# Reading the interface between a minibinder and SdpR

The starting design is a 67-residue minibinder, two helices joined by a loop, lying against the helices of the transcriptional repressor SdpR from Phyllobacteriaceae.

Target sequence: MSELQDAIFRALSDPTRRGLFERLCRDGDTSVVGLLAGAGVSQPVVSKHLKVLKAAGLVRDRHEGRYTYYSAEREALRTLVDWTTEMTGFWHDRFDDLDNLLRRMDQ

Starting design: SKKEKKEALRIVENAIKFMMEIYDYLLDIEESLPDEETKEIISEALKELAKLMEKAKRIIERLKRSE

Backbone model:
């Protein structure tokens, strides 16, 4: 698993971070203050979660005056999907090899 | 050999357990996403994992029958 793929898995393992990402996917460009509404946690906690999401490439920030806005990078999920595709390809081949071996053993 | 079949069973069982964990994780992400376009990014991976897990289950059944 690449460093980026691992970061994405870790970032989305927390339900609060998944919820923040979902809201950004739904609502688009949103200020940190806007994200506090309905978050159920404090601003320092929201900011910490957003930094984790940003480090994983799942969100981007934009500064406008004294406000910080966040938006989702939905295409970052394709990195996670790419990893899954590589893994399934590897196991598909391994299972084909095993299936062939089992056929030879049964003869 | 009988030892080789036991080793193969262990490997496939561990692989399917790992795949199930990845499947459940991706499913949680997909269900939390708000729109069909974003869900589709994940949905294709879920379909491929499901196919692979079914293949693994058939291999496990075959290994168990030969014991």
């Amino acid at each position: 698993m690449s460093e980026l793929q691992d970061a994405i898995f870790r970032a989305l393992s927390d339900p609060t971070r998944r919820g923040l990402f979902e809201r950004l996917c739904r609502d688009g460009d949103t200020s940190v203050v806007g994200l506090l509404a309905g978050a159920g946690v404090s601003q320092p906690v929201v900011s910490k979660h957003l930094k984790v999401l940003k480090a994983a490439g799942l969100v981007r920030d934009r500064h406008e005056g004294r406000y910080t806005y966040y938006s989702a990078e939905r295409e970052a999920l394709r990195t996670l999907v790419d990893w899954t595709t590589e893994m399934t390809g590897f196991w598909h081949d391994r299972f084909d090899d095993l299936d062939n071996l089992l056929r030879r053993m049964d003869q | 050999s009988k030892k080789e079949k036991k080793e193969a069973l262990r490997i496939v069982e561990n692989a399917i357990k790992f795949m199930m964990e990845i499947y459940d994780y991706l499913l949680d992400i997909e269900e939390s996403l708000p729109d069909e376009e974003t869900k589709e990014i994940i949905s294709e991976a879920l379909k491929e994992l499901a196919k692979l897990m079914e293949k693994a289950k058939r291999i496990i059944e075959r290994l168990k029958r030969s014991e």

The binder's first helix presents mostly hydrophobic side chains to the target's Phe9, Trp83, Trp91 and Phe95. Its loop passes the target's Glu22, Arg26 and Arg74. Its second helix follows the target from Arg74 to Asp106, with binder Lys55 and Arg62 forming salt bridges to aspartates along the way.

Every structure and every change in binding described here is computed, not measured. Each trial is compared with the incumbent, the best design up to that point.

## Trial 1

Binder Ile42 only grazes the target's Leu77 and Val81. Would we regret ordering serine in place of Ile42?

Prediction: Probably; binding gets worse. Serine keeps only a faint touch on Val81, and binder Tyr25, Ile29 and Leu33 each lose a hydrophobic contact. The isoleucine may support the surrounding packing in a way that a small polar residue cannot.

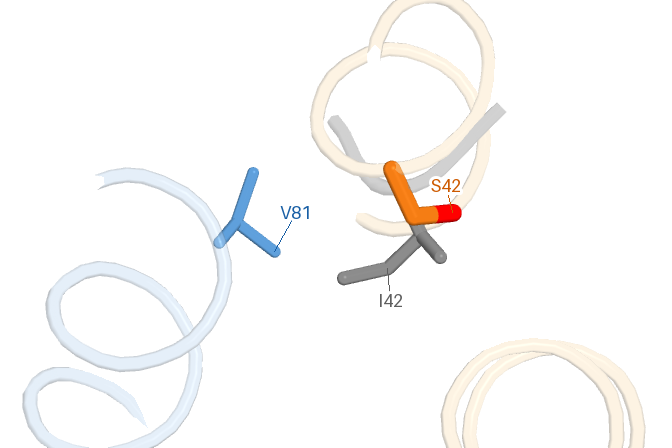
Serine (orange) in place of Ile42 (gray) near target Val81 (blue), with the old binder laid onto the new pose. Each close-up shows one of several predicted models, with close polar atoms joined by dashes; only those that persist from model to model count as bonds in the text.

## Trial 2

Binder Tyr25 rests against target Phe9 and hydrogen-bonds to its backbone. Does isoleucine in place of Tyr25 make a tighter or a looser binder?

Prediction: Tighter, and this variant becomes the incumbent. Ile25 gives up the hydrogen bond but touches the target's Phe9, Leu12 and Arg18. A compact, branched hydrocarbon seems to fit this patch better than the long phenolic side chain.

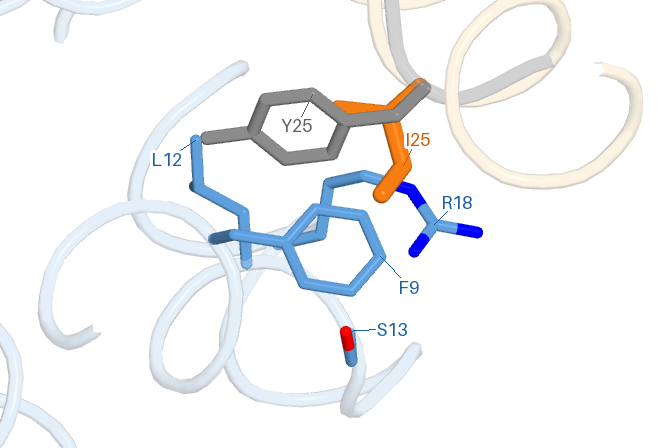
Isoleucine in place of Tyr25, with target Phe9, Leu12, Ser13 and Arg18 and the old binder superimposed on the new pose.

## Trial 3

Binder Met19 contacts target Trp91 and Phe95, while binder Ser32 meets target Glu22. True or false: isoleucine in place of Met19, with histidine in place of Ser32, would outperform the incumbent?

Prediction: False, the two would tie, so the incumbent stays. His32 still meets Glu22, while Ile19 leaves both rings and just brushes target Met87. Binder Ala15 now reaches Phe95, which may compensate.

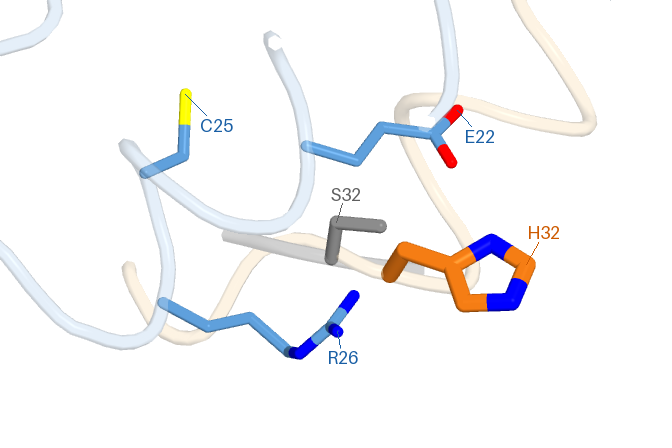
Histidine in place of Ser32, with target Glu22, Cys25 and Arg26.

## Trial 4

Binder Ser43 has no lasting target contact, whereas Leu52 nestles among the target's Thr88, Trp91, His92 and Phe95. Do alanine in place of Ser43 and methionine in place of Leu52 leave binding unchanged?

Prediction: No, binding goes down. Ala43 stays clear of the target, and Met52 loses Thr88. Branched leucine may fill this site better, although the two mutations are not tested separately.

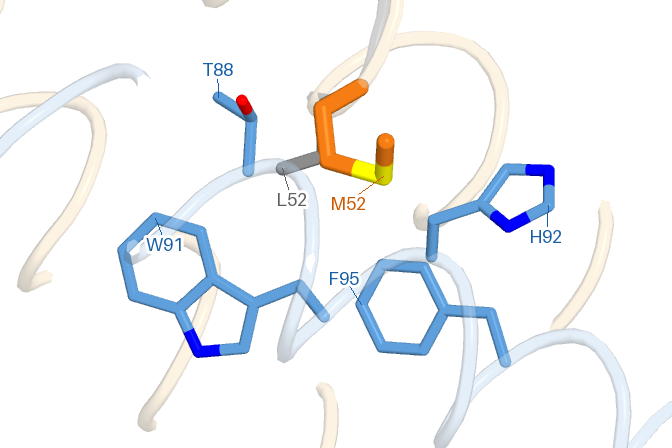
Methionine in place of Leu52, among target Thr88, Trp91, His92 and Phe95.

## Trial 5

Binder Lys55 lies against target Phe95 and forms a salt bridge with Asp96. Is arginine in place of Lys55 a mutation we would regret?

Prediction: Not really; binding is about the same, and the incumbent stays. Arginine keeps those contacts, adding hydrogen bonds to target His92 and a salt bridge to Asp99. Their benefit may be offset by the cost of stripping water from polar groups.

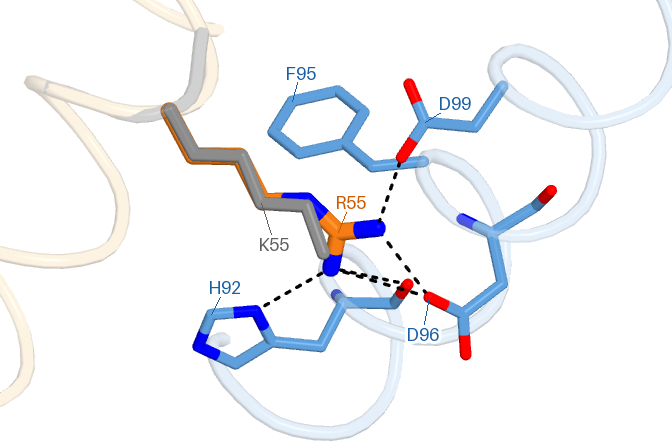
Arginine in place of Lys55, with target His92, Phe95, Asp96 and Asp99.

## Trial 6

Binder Glu48 skims target Thr88, and binder Ala56 sits against target Phe95. With aspartate in place of Glu48 and leucine in place of Ala56, is binding tighter or looser?

Prediction: Much looser. Both new residues keep the old partners, but binder Val12 loses Phe95. Leucine plausibly crowds the ring away from the first helix, though the aspartate could also contribute.

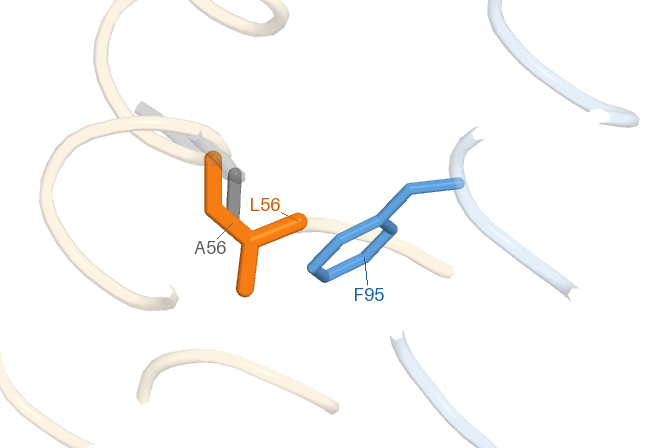
Leucine in place of Ala56, beside target Phe95.

## Trial 7

The incumbent still has Ala56 against target Phe95. True or false: threonine in place of Ala56 would bind better?

Prediction: False, it would underperform. Thr56 still touches Phe95, but binder Leu52 loses target His92. This mutation comes alone, and it suggests that even modest added bulk, here with a polar hydroxyl, suits the space beside the ring poorly.

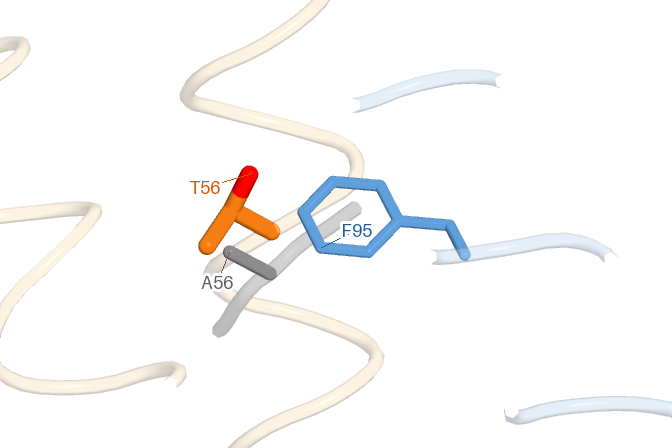
Threonine in place of Ala56, beside target Phe95.

## Trial 8

Consider again binder Lys55, which touches target Phe95 and pairs with Asp96. Does phenylalanine in place of Lys55 leave binding unchanged?

Prediction: Yes, essentially unchanged, and lysine stays. The ring lies against the target's His92, Phe95, Asp96 and Asp99. Broader surface contact may make up for the lost salt bridge.

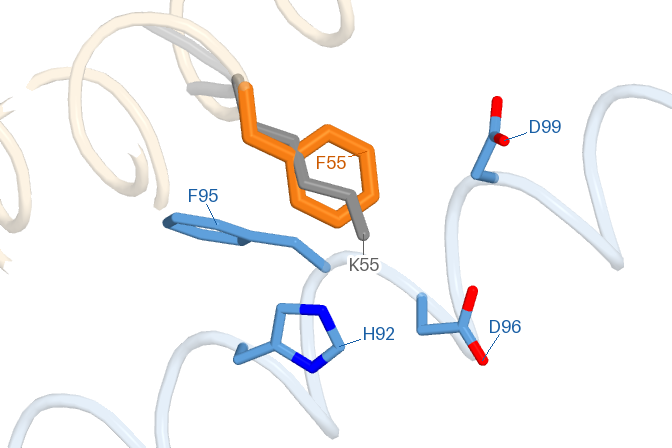
Phenylalanine in place of Lys55, with target His92, Phe95, Asp96 and Asp99.

## Trial 9

Binder Ala56 and Ile59 both touch target Phe95, and Ile59 also meets target Leu98. Would we regret methionine in place of Ala56 together with tryptophan in place of Ile59?

Prediction: Probably; binding gets far worse. Both retain Phe95, while Met56 adds target Trp91 and Trp59 trades Leu98 for Leu102. Binder Val12 and Met19 lose Phe95, and binder Arg62 loses its bridge to target Asp106. Together the larger side chains probably overfill the site.

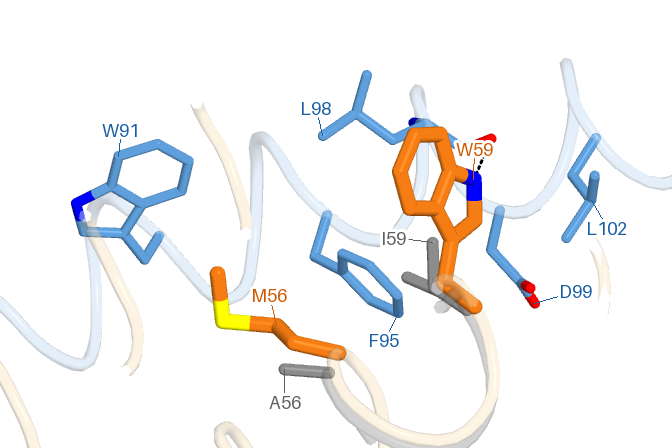
Tryptophan in place of Ile59 and methionine in place of Ala56, with target Trp91, Phe95, Leu98, Asp99 and Leu102.

## Trial 10

Binder Leu26 contacts target Leu80 and Thr84, and Asp35 in the binder's loop pairs with target Arg74. Do phenylalanine in place of Leu26 and alanine in place of Asp35 tighten or loosen binding?

Prediction: They loosen it. Phe26 keeps the same neighbors, while Ala35 makes no stable contact. The missing salt bridge is a likely cause, but the bulkier ring may share responsibility.

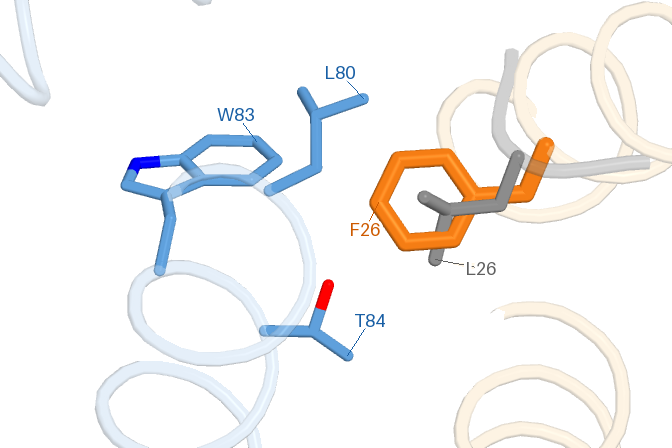
Phenylalanine in place of Leu26, with target Leu80, Trp83 and Thr84.

## Trial 11

Binder Lys5 leans on target Met105, and binder Glu48 scarcely reaches target Thr88. True or false: methionine in place of Lys5, with asparagine in place of Glu48, would beat the incumbent?

Prediction: False, they would tie, and neither mutation is kept. Met5 adds target Leu102, and Asn48 remains marginal. Extra hydrophobic contact at this end of the interface may be too exposed to matter.

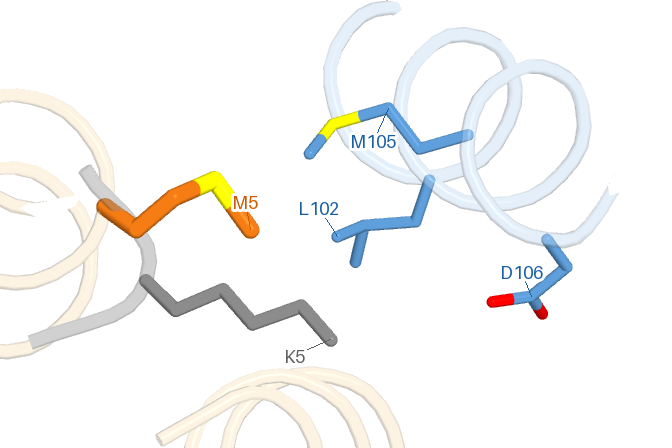
Methionine in place of Lys5, with target Leu102, Met105 and Asp106.

## Trial 12

Binder Asp28 forms a salt bridge with target Arg18 but also lies near the target's negatively charged Glu22. Binder Lys55 meets target Phe95 and Asp96. Do serine in place of Asp28 and arginine in place of Lys55 leave binding unchanged?

Prediction: No, binding goes up, and both mutations enter the incumbent. Ser28 hydrogen-bonds to Glu22, and Arg55 again adds target His92 and Asp99. Since arginine alone ties in trial 5, serine appears to make the difference, alone or in concert with it, probably by replacing repulsion with a hydrogen bond.

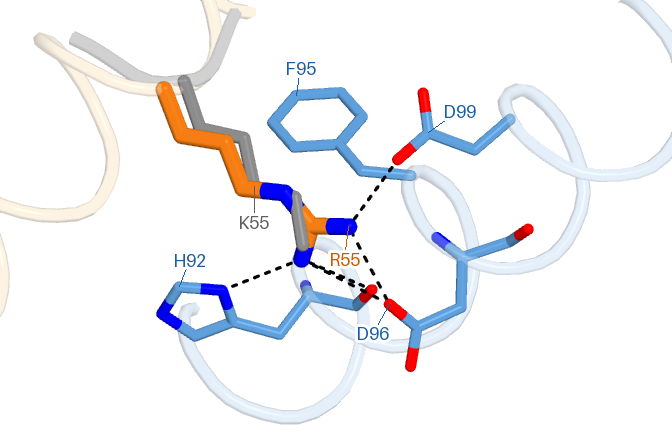
Arginine in place of Lys55, alongside target His92, Phe95, Asp96 and Asp99.

## Trial 13

Binder Met19 lies against the target's Trp91 and Phe95. Is phenylalanine in place of Met19 an order we would regret?

Prediction: Not really; binding holds level, and methionine stays. Phe19 keeps both aromatic partners, and both it and binder Phe18 gain target Met87. The position seems to accept several hydrophobic shapes without rewarding extra contact.

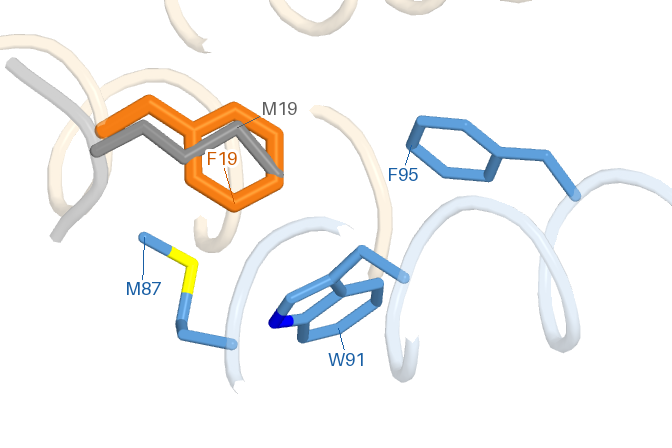
Phenylalanine in place of Met19, with target Met87, Trp91 and Phe95.

## Trial 14

In the incumbent, binder Glu21 touches target Phe9. Does glutamine in place of Glu21 give a tighter or a looser binder?

Prediction: Neither; affinity roughly matches the incumbent, which stays. Gln21 has no persistent target contact, suggesting that the glutamate's touch on the ring contributes little.

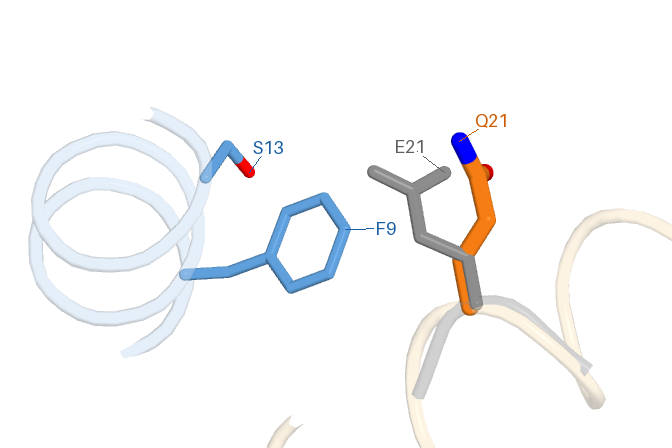
Glutamine in place of Glu21, with target Phe9 and Ser13.

## Trial 15

Binder Leu26 rests on target Leu80 and Thr84, while binder Thr38 hydrogen-bonds to target Arg74. True or false: glutamate in place of Leu26, with isoleucine in place of Thr38, would outperform the incumbent?

Prediction: True, it would, and both mutations are carried forward. Glu26 keeps leucine's contacts and adds a hydrogen bond to Thr84. Ile38 lies against the target's Arg74, Leu77 and Arg78, plausibly using the arginines' hydrocarbon stems. Nearby, binder Glu37 gains a salt bridge to Arg78, and binder Ile42 settles against Leu77. Either mutation, or both, could account for the gain.

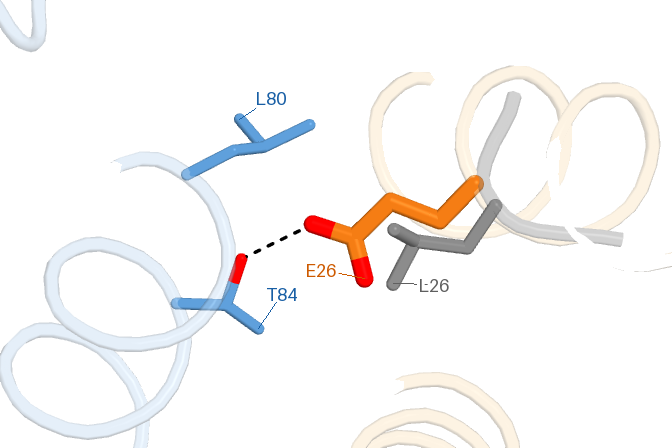
Glutamate in place of Leu26, with target Leu80 and Thr84.

## Trial 16

Binder Ala8 grazes target Leu98, while binder Arg62 touches target Leu102 and bridges to Asp99 and Asp106. Do leucine in place of Ala8 and isoleucine in place of Arg62 leave binding unchanged?

Prediction: Yes, about unchanged, so neither is kept. Leu8 makes fuller contact with Leu98, whereas Ile62 loses both salt bridges and hardly reaches Leu102. A gain and a loss may cancel, or both may be small.

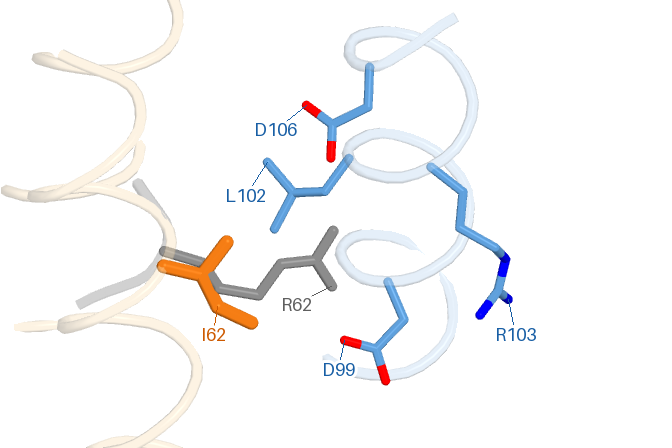
Isoleucine in place of Arg62, with target Asp99, Leu102, Arg103 and Asp106.

## Trial 17

Binder Ser32 touches target Glu22 and hydrogen-bonds to Arg26, and binder Glu48 brushes target Thr88. Would we regret alanine in place of Ser32 plus glutamine in place of Glu48?

Prediction: Not really; binding is much the same, and the incumbent stays. Ala32 keeps Glu22, and Gln48 still brushes Thr88. The lost hydrogen bond to Arg26 appears dispensable.

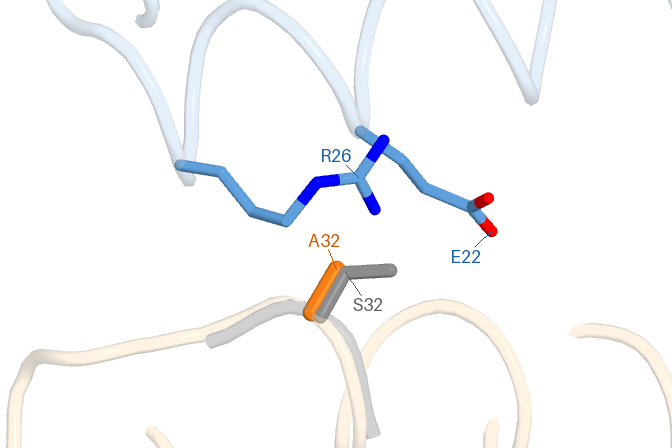
Alanine in place of Ser32, with target Glu22 and Arg26.

## Trial 18

Binder Ser32 therefore still meets the target's Glu22 and Arg26. Is the variant with arginine in place of Ser32 a tighter or a looser binder?

Prediction: Looser. Arg32 touches Glu22 without forming a salt bridge, the hydrogen bond to Arg26 goes, and binder Ile42 loses target Leu77. The alanine variant also lacks that bond yet ties, as does the earlier histidine variant, so a long, positive side chain near Arg26 is the likelier problem.

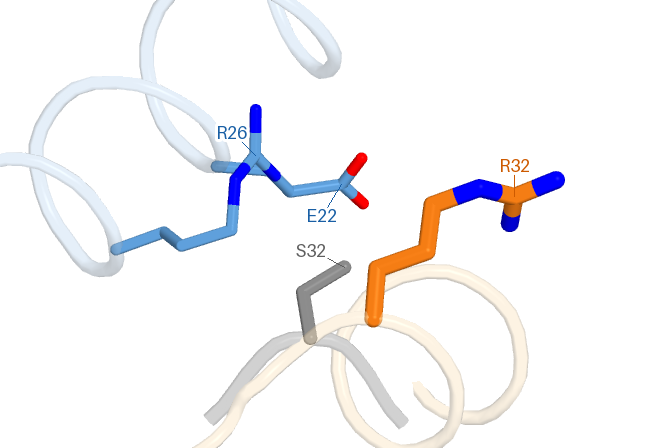
Arginine in place of Ser32, with target Glu22 and Arg26.

## What does this target want from a binder?

The best design is the incumbent from trial 15. It carries isoleucine in place of Tyr25, glutamate in place of Leu26, serine in place of Asp28, isoleucine in place of Thr38 and arginine in place of Lys55. It is predicted to bind far better than the starting design, and its interface is modelled with confidence.

Final design: SKKEKKEALRIVENAIKFMMEIYDIELSIEESLPDEEIKEIISEALKELAKLMERAKRIIERLKRSE

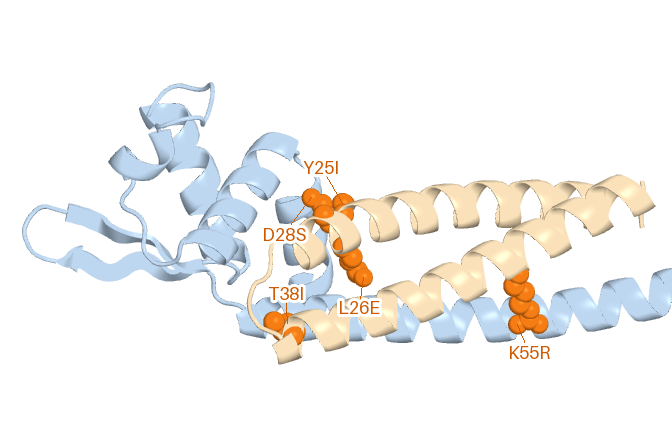
The final complex, with the target pale blue, the binder pale orange and the side chains that differ from the start as orange spheres.

The predictions favor a close hydrophobic fit around the target's Trp91 and Phe95, supplied by binder Ile11, Val12, Ala15, Met19, Leu52, Ala56 and Ile59. Alanine is preferred at 56, since every variant with something larger there fares worse. Paired mutations also argue for keeping Leu52 and Ile59. Position 19 accepts other hydrophobic residues, and 55 takes lysine, arginine or phenylalanine.

Nearer the binder's loop, they favor isoleucine at 25, against target Phe9 and Leu12, and at 42, beside target Leu77. Binder position 28 does better with neutral serine than with aspartate facing target Glu22, at least alongside binder Arg55. Binder Glu26 and Ile38 are favored as a pair, offering a hydrogen bond to target Thr84 and hydrophobic contact around Leu77.

On the binder, the predictions discourage added bulk facing target Phe95, serine at 42, arginine at 32, and removal of Asp35 combined with phenylalanine at 26. They favor side chains that match the local space and charge while leaving their neighbors' packing intact.